Student: The target is a protein adenylyltransferase, or possibly one domain of it: MNEQMRSAREKVRGILQKNGIKRAAFFGSIVRGEMTDESDIDILIEFEGRKSLLDLAGLKLDLEDALQRRVDLLTYRSLHPMLKDRILAEQVQIL

The starting design is an 80-residue minibinder: SKAAAKRRLRQVQIAASFLIPKIKFKIPSFEPEKEPSAVENLKEILEYFKKLKEQVKDDPELANDAQQQIDAVENFLASQ

A model of the two together, with the target as the first chain:
């Protein structure tokens, strides 16, 4: 795990736990060491139970505040079939 | 506070952004008998924008931002 990813994990872990996240992982440019100043931080999540769209939007904002970057949230259920195998193979666990 | 109102406005805007592609591209509900349609959800979000506009009516910047979101959602719904 690179230092940028380790730092991001420490900033978000508590927020994710407080928001009823069952499991979470980084994927995308942060795990590949290819982040630029323009890169979003890509996070894959699974909720414990049901959450509303407002809950998801609120979580996105909380993570962005903590990371001072845009965050792209995906759920395991929303993974596009063309990308699923690649994302799951590269993901790095946060929770 | 002004910061809290600005945050709520952005939160509702993000929630709306999850719904618009589903309506525009006619993506079916995962469990249609157990959840409101994407259009019904967006209409509820529209009402939330209207409540936020009233809450921030004394701040011209935020009231204008809320009105712009209201207009965008209403125009989108009218085009469907």
């Amino acid at each position: 795990m690179n230092e940028q990813m380790r730092s991001a994990r420490e900033k978000v872990r508590g927020i994710l736990q407080k928001n009823g996240i069952k499991r979470a992982a980084f994927f995308g440019s942060i795990v590949r060491g290819e982040m630029t100043d323009e890169s979003d931080i890509d996070i894959l999540i699974e909720f414990e139970g049901r959450k509303s769209l407002l809950d998801l939007a609120g979580l996105k904002l909380d993570l962005e505040d903590a990371l001072q970057r845009r965050v792209d949230l995906l759920t395991y259920r929303s993974l596009h079939p063309m990308l699923k195998d690649r994302i799951l193979a590269e993901q790095v666990q946060i929770l | 506070s002004k910061a809290a109102a600005k945050r709520r406005l952005r939160q509702v805007q993000i929630a709306a952004s999850f719904l618009i592609p589903k309506i525009k591209f006619k993506i079916p509900s995962f469990e249609p008998e157990k959840e409101p349609s994407a259009v019904e959800n967006l209409k509820e979000i529209l009402e939330y924008f209207k409540k936020l506009k009233e809450q921030v009516k004394d701040d011209p910047e935020l009231a204008n931002d809320a009105q712009q979101q209201i207009d965008a959602v209403e125009n989108f719904l009218a085009s469907q």

Where do they meet?

Tutor: The binder's first helix lies against a target helix. Binder Q11, I14, A15, F18 and L19 cover a largely hydrophobic patch around target L53, A57 and L61, while binder R7 and R10 reach nearby acidic residues. All structures and binding outcomes here are computed predictions, not measurements.

Student: Take the best binder so far as the template. Is the R10K, L19R mutant going to bind worse?

Tutor: Yes, far worse by prediction, with no reliable pose. R10 lay against target L61 and paired with target E64, while L19 touched target L53. Putting a charge on that leucine may be costly, but the mutations aren't separated.

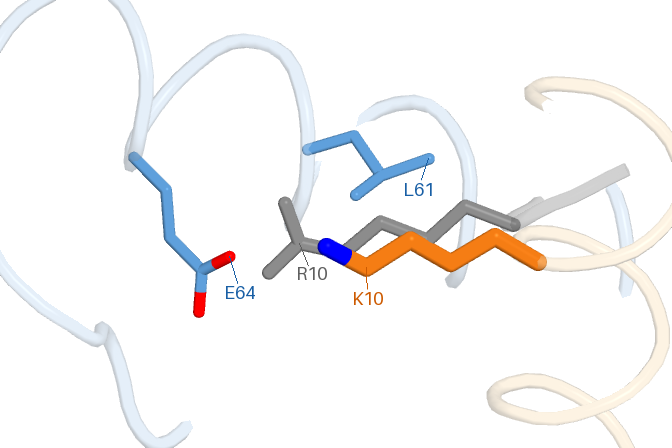
R10K beside target L61 and E64, with the old side chain gray, the new one orange and target residues blue. Dashes in these pictures mark polar contacts in a single prediction; some don't hold up in repeat predictions, and the text doesn't count them.

Student: Does the Q11H, A63V mutant hold on as well as before?

Tutor: No, it is predicted to hold far less well, and its placement is uncertain. Q11 hydrogen-bonded to the backbone of target L54 and touched target A57, G58 and L61. A63, in helix 3, had no stable contact, so suspicion leans toward Q11H.

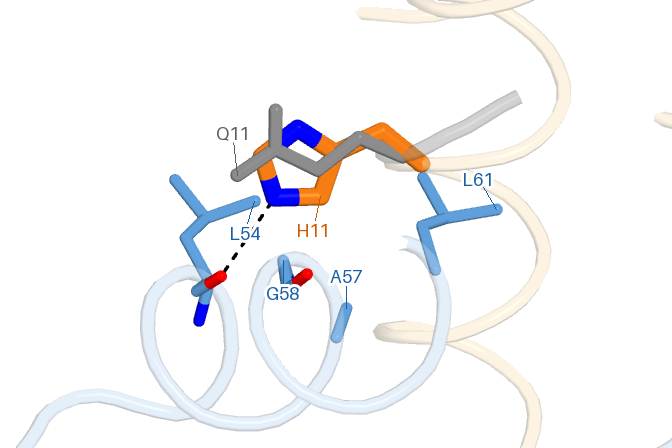
Q11H with target L54, A57, G58 and L61.

Student: Can A5Q be regarded as beneficial?

Tutor: Yes, predicted binding improves, and this becomes the template. Position 5 is in helix 1, but neither side chain keeps contact with the target, so the contacts don't explain the gain.

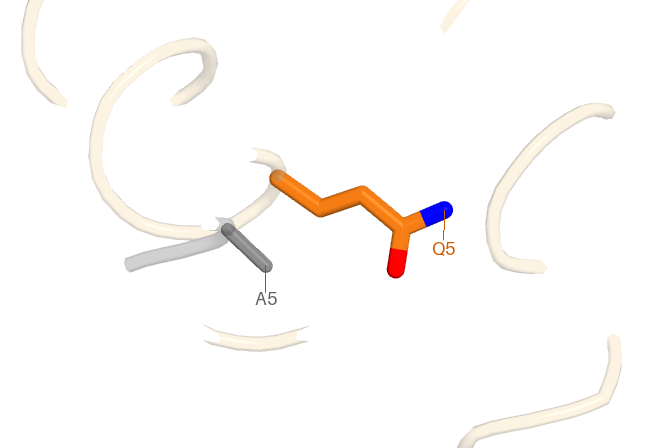
A5Q, with no target residue nearby.

Student: Do K43E and Q69D make the binder stickier?

Tutor: Yes, stickier as modelled, and both join the template. Position 43, in helix 2, makes no lasting contact either way. In helix 3, position 69 now grazes target L54, and binder D65 settles against target L53. That helix may be adding coverage of the patch, though neither mutation can take the credit alone.

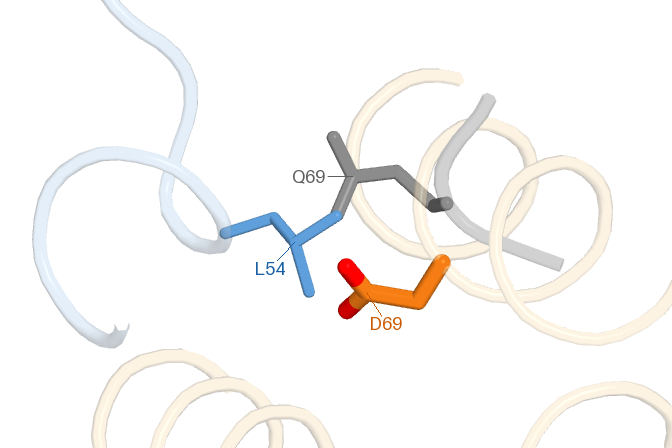
Q69D near target L54, with the old binder overlaid on the new pose.

Student: Up, down or flat: how do K34P and S37Y affect binding?

Tutor: Sharply down in the prediction, with no dependable pose. Neither loop residue had a stable target contact, so contacts offer no explanation. Proline's rigidity or tyrosine's bulk might disturb the fold.

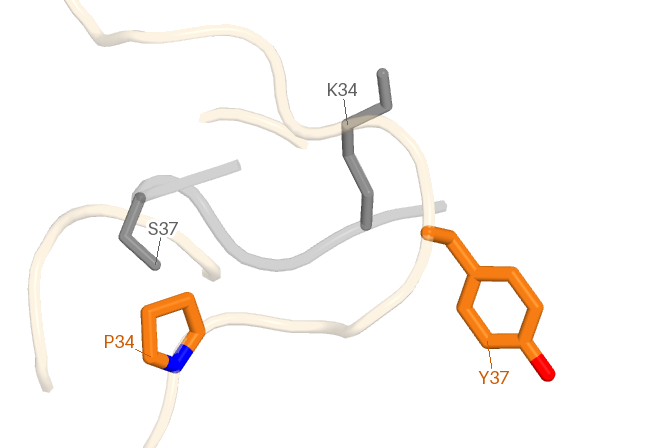
S37Y and K34P overlaid on the earlier pose, with no target residue nearby.

Student: If the template acquires E44Q, which way does binding move?

Tutor: Probably nowhere; the prediction is about flat, and the template stays. This helix 2 position doesn't engage the target with either side chain. Binder A72 gains contact with target L54, without evident benefit.

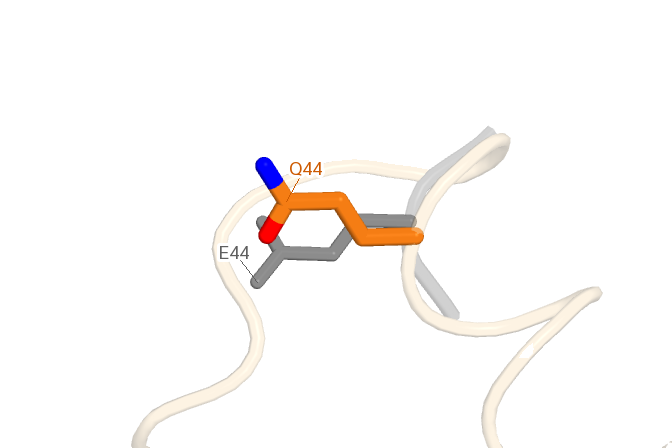
E44Q, with no target residue nearby.

Student: Is the V12K, L19D mutant going to bind worse?

Tutor: Yes, predicted binding is much worse, and no clear pose emerges. In the template, V12 rests on target L54 and L19 on target L53. Both mutations put charges against leucines, which probably costs hydration without supplying a partner charge.

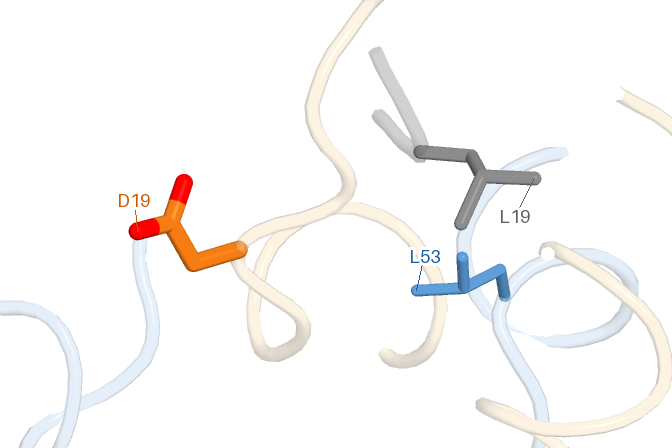
L19D overlaid on the earlier pose, beside target L53.

Student: Does the R8F, Q11H mutant hold on as well?

Tutor: No, it is expected to hold less well. R8 brushed target L54, whereas F8 makes no lasting contact. H11 keeps glutamine's contacts and adds a hydrogen bond to the backbone of target G58, but binder R7 loses its packing against target L61. So histidine can fit here, yet an extra hydrogen bond doesn't guarantee a better design.

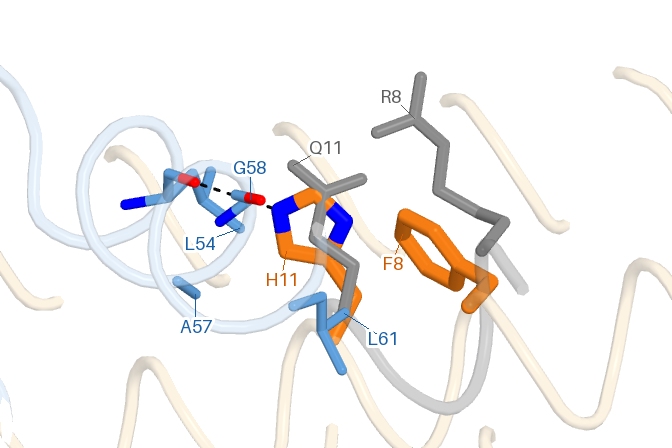
Q11H and R8F with target L54, A57, G58 and L61.

Student: Can R7L with D65E be considered beneficial?

Tutor: No, the pair is strongly detrimental to computed binding. R7 formed salt bridges with target D62 and D65 and lay against target L61; leucine only skims that last residue. Binder Q11 also loses its backbone hydrogen bond and some packing. Binder position 65 still touches target L53, so losing arginine seems the likelier cause.

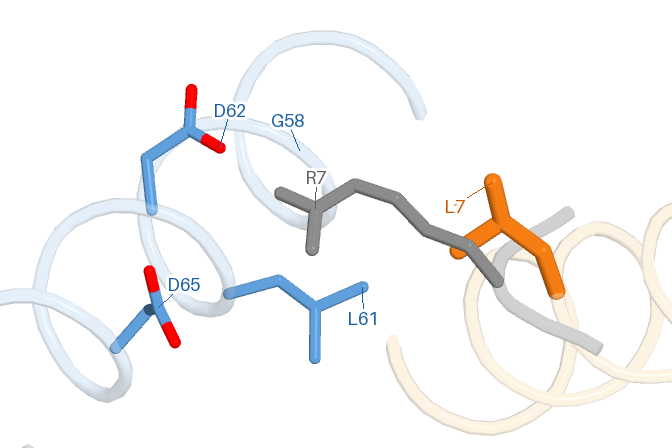
R7L with target G58, L61, D62 and D65.

Student: Do Q11V and F18V make it stickier?

Tutor: No, far less sticky in the prediction, with no trustworthy pose. Valine's side chain cannot make Q11's hydrogen bond, and it is probably too short to replace F18's ring across target L53, L56 and A57. Either loss could matter.

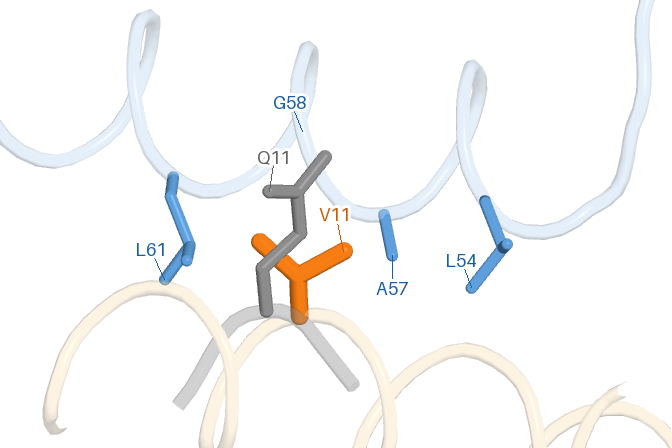
Q11V with target L54, A57, G58 and L61.

Student: Up, down or flat for A15I with Q68A?

Tutor: Far down, as modelled, and the binder can't be placed reliably. A15 sat against target L53 and L54, while Q68, in helix 3, only grazed target S52. Branched isoleucine may overfill a space that suits alanine.

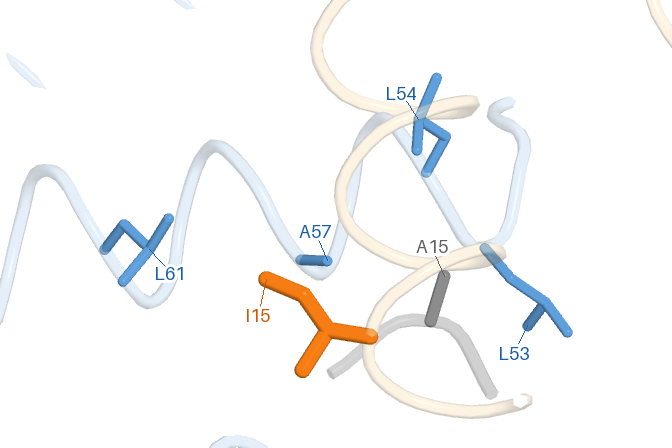
A15I overlaid on the earlier pose, with target L53, L54, A57 and L61.

Student: Where does binding go if the template takes R8E?

Tutor: It is predicted to stay about level, so the template keeps R8. Glutamate gives up a glancing contact with target L54. Since even charge reversal is tolerated, this position appears peripheral.

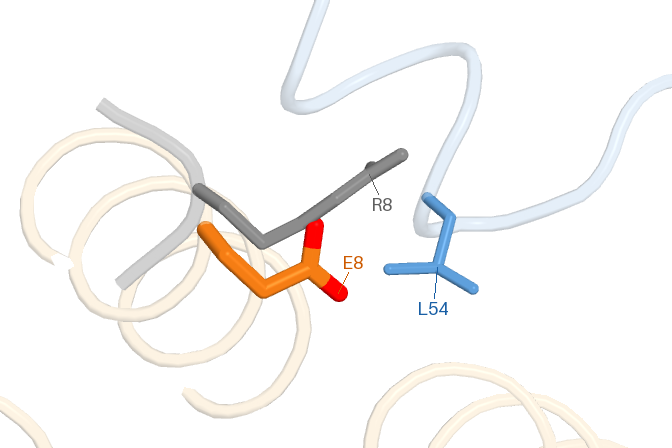
R8E near target L54.

Student: Is the I14K, D69A mutant going to bind worse?

Tutor: Yes, far worse by prediction. K14 touches target A57, K60 and L61 as isoleucine did, and A69 still grazes target L54, but binder Q11 loses contact with target L61. A positive charge beside target K60 may be unfavorable, although removing binder D69 could also contribute.

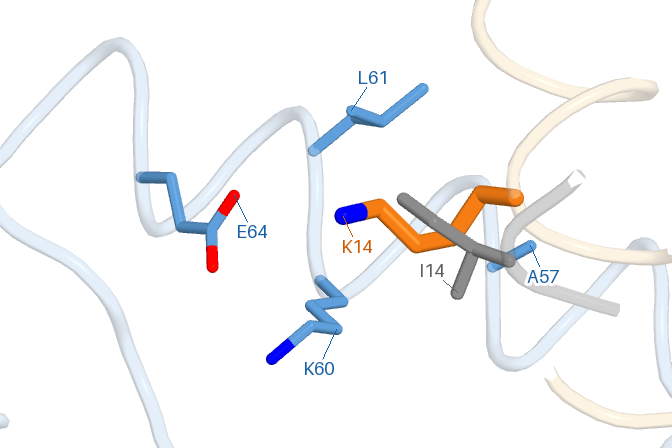
I14K with target A57, K60, L61 and E64.

Student: Does the R7N, Q68D mutant hold on as well?

Tutor: No, its modelled hold is much weaker. N7 keeps none of arginine's contacts, and binder Q11 again loses its hydrogen bond and its packing against target L54 and A57. D68 gains a salt bridge with target R50, which apparently cannot compensate.

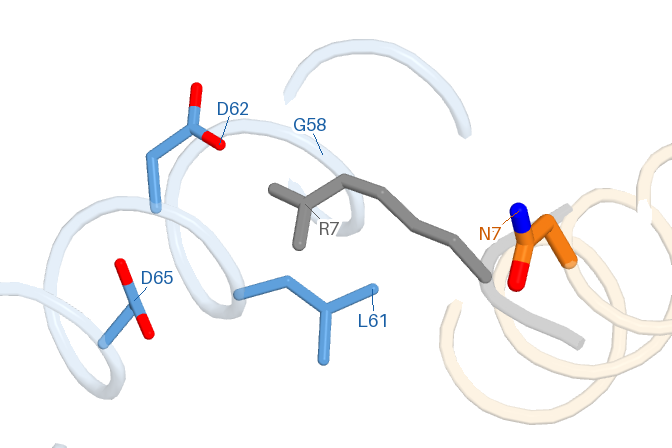
R7N with target G58, L61, D62 and D65.

Student: Can I14R with A15Y be counted as beneficial?

Tutor: No, it is predicted to be highly detrimental, leaving no convincing pose. I14 covered target A57, K60 and L61, and A15 met target L53 and L54. Charge at 14 and bulk at 15 are both plausible causes, echoing the mutants carrying I14K and A15I.

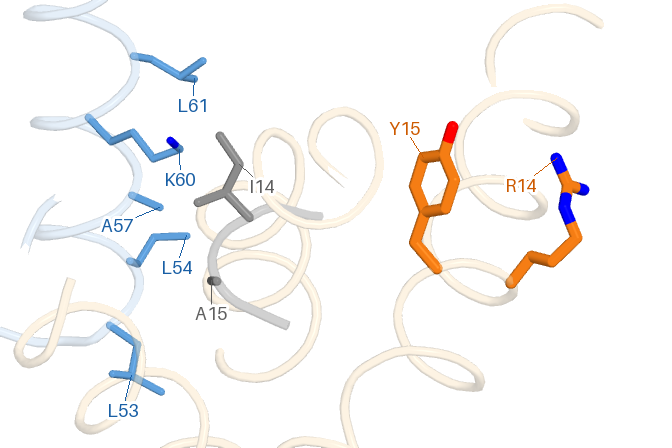
I14R and A15Y overlaid on the earlier pose, with target L53, L54, A57, K60 and L61.

Student: Do R7M and F18M make the binder stickier?

Tutor: No, far less sticky, as computed. M7 loses arginine's salt bridges and packing. M18 still reaches target L53 and L56, but no longer target A57. Methionine seemingly offers neither the charge of arginine nor the breadth of phenylalanine, though each mutation's share is unknown.

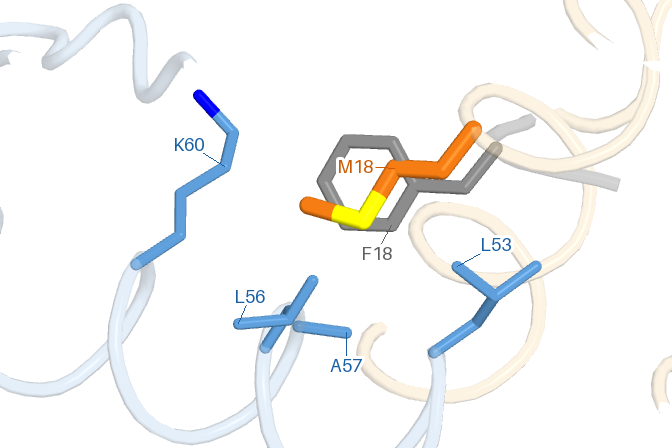
F18M with target L53, L56, A57 and K60.

Student: Which design is best overall?

Tutor: The template carrying A5Q, K43E and Q69D, predicted to bind far better than the start, with a confidently modelled interface: SKAAQKRRLRQVQIAASFLIPKIKFKIPSFEPEKEPSAVENLEEILEYFKKLKEQVKDDPELANDAQQDIDAVENFLASQ

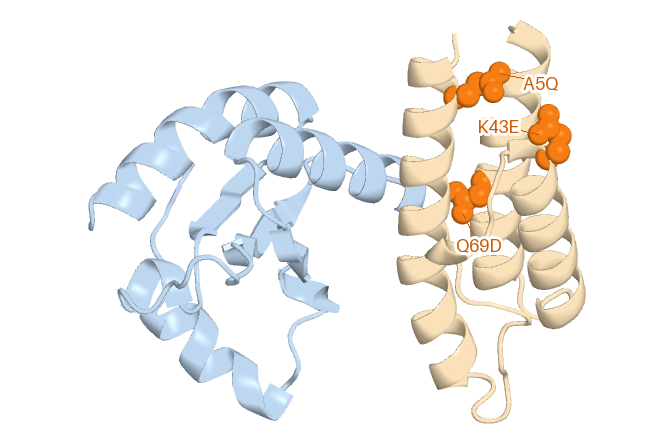
The final complex, with the target pale blue, the binder pale orange and side chains that differ from the start as orange spheres.

Student: What does this target want from a binder?

Tutor: The predictions favor a helix with a nonpolar face over the target's leucine-rich patch: binder V12, I14 and L19, a small A15 and an aromatic F18. Binder Q11 supplies a hydrogen bond to the backbone of target L54, and the long, positive R7 pairs with target D62 and D65. At the edges, binder R10 leans on target L61 and binder D65 on target L53.

They disfavor charge on the nonpolar face, bulk at 15, smaller residues at 18, replacing R7 or Q11, and the proline and tyrosine pair in the loop. Those lessons are inferred from double mutants. The predicted gains come from changing positions outside the central contacts while leaving that face intact.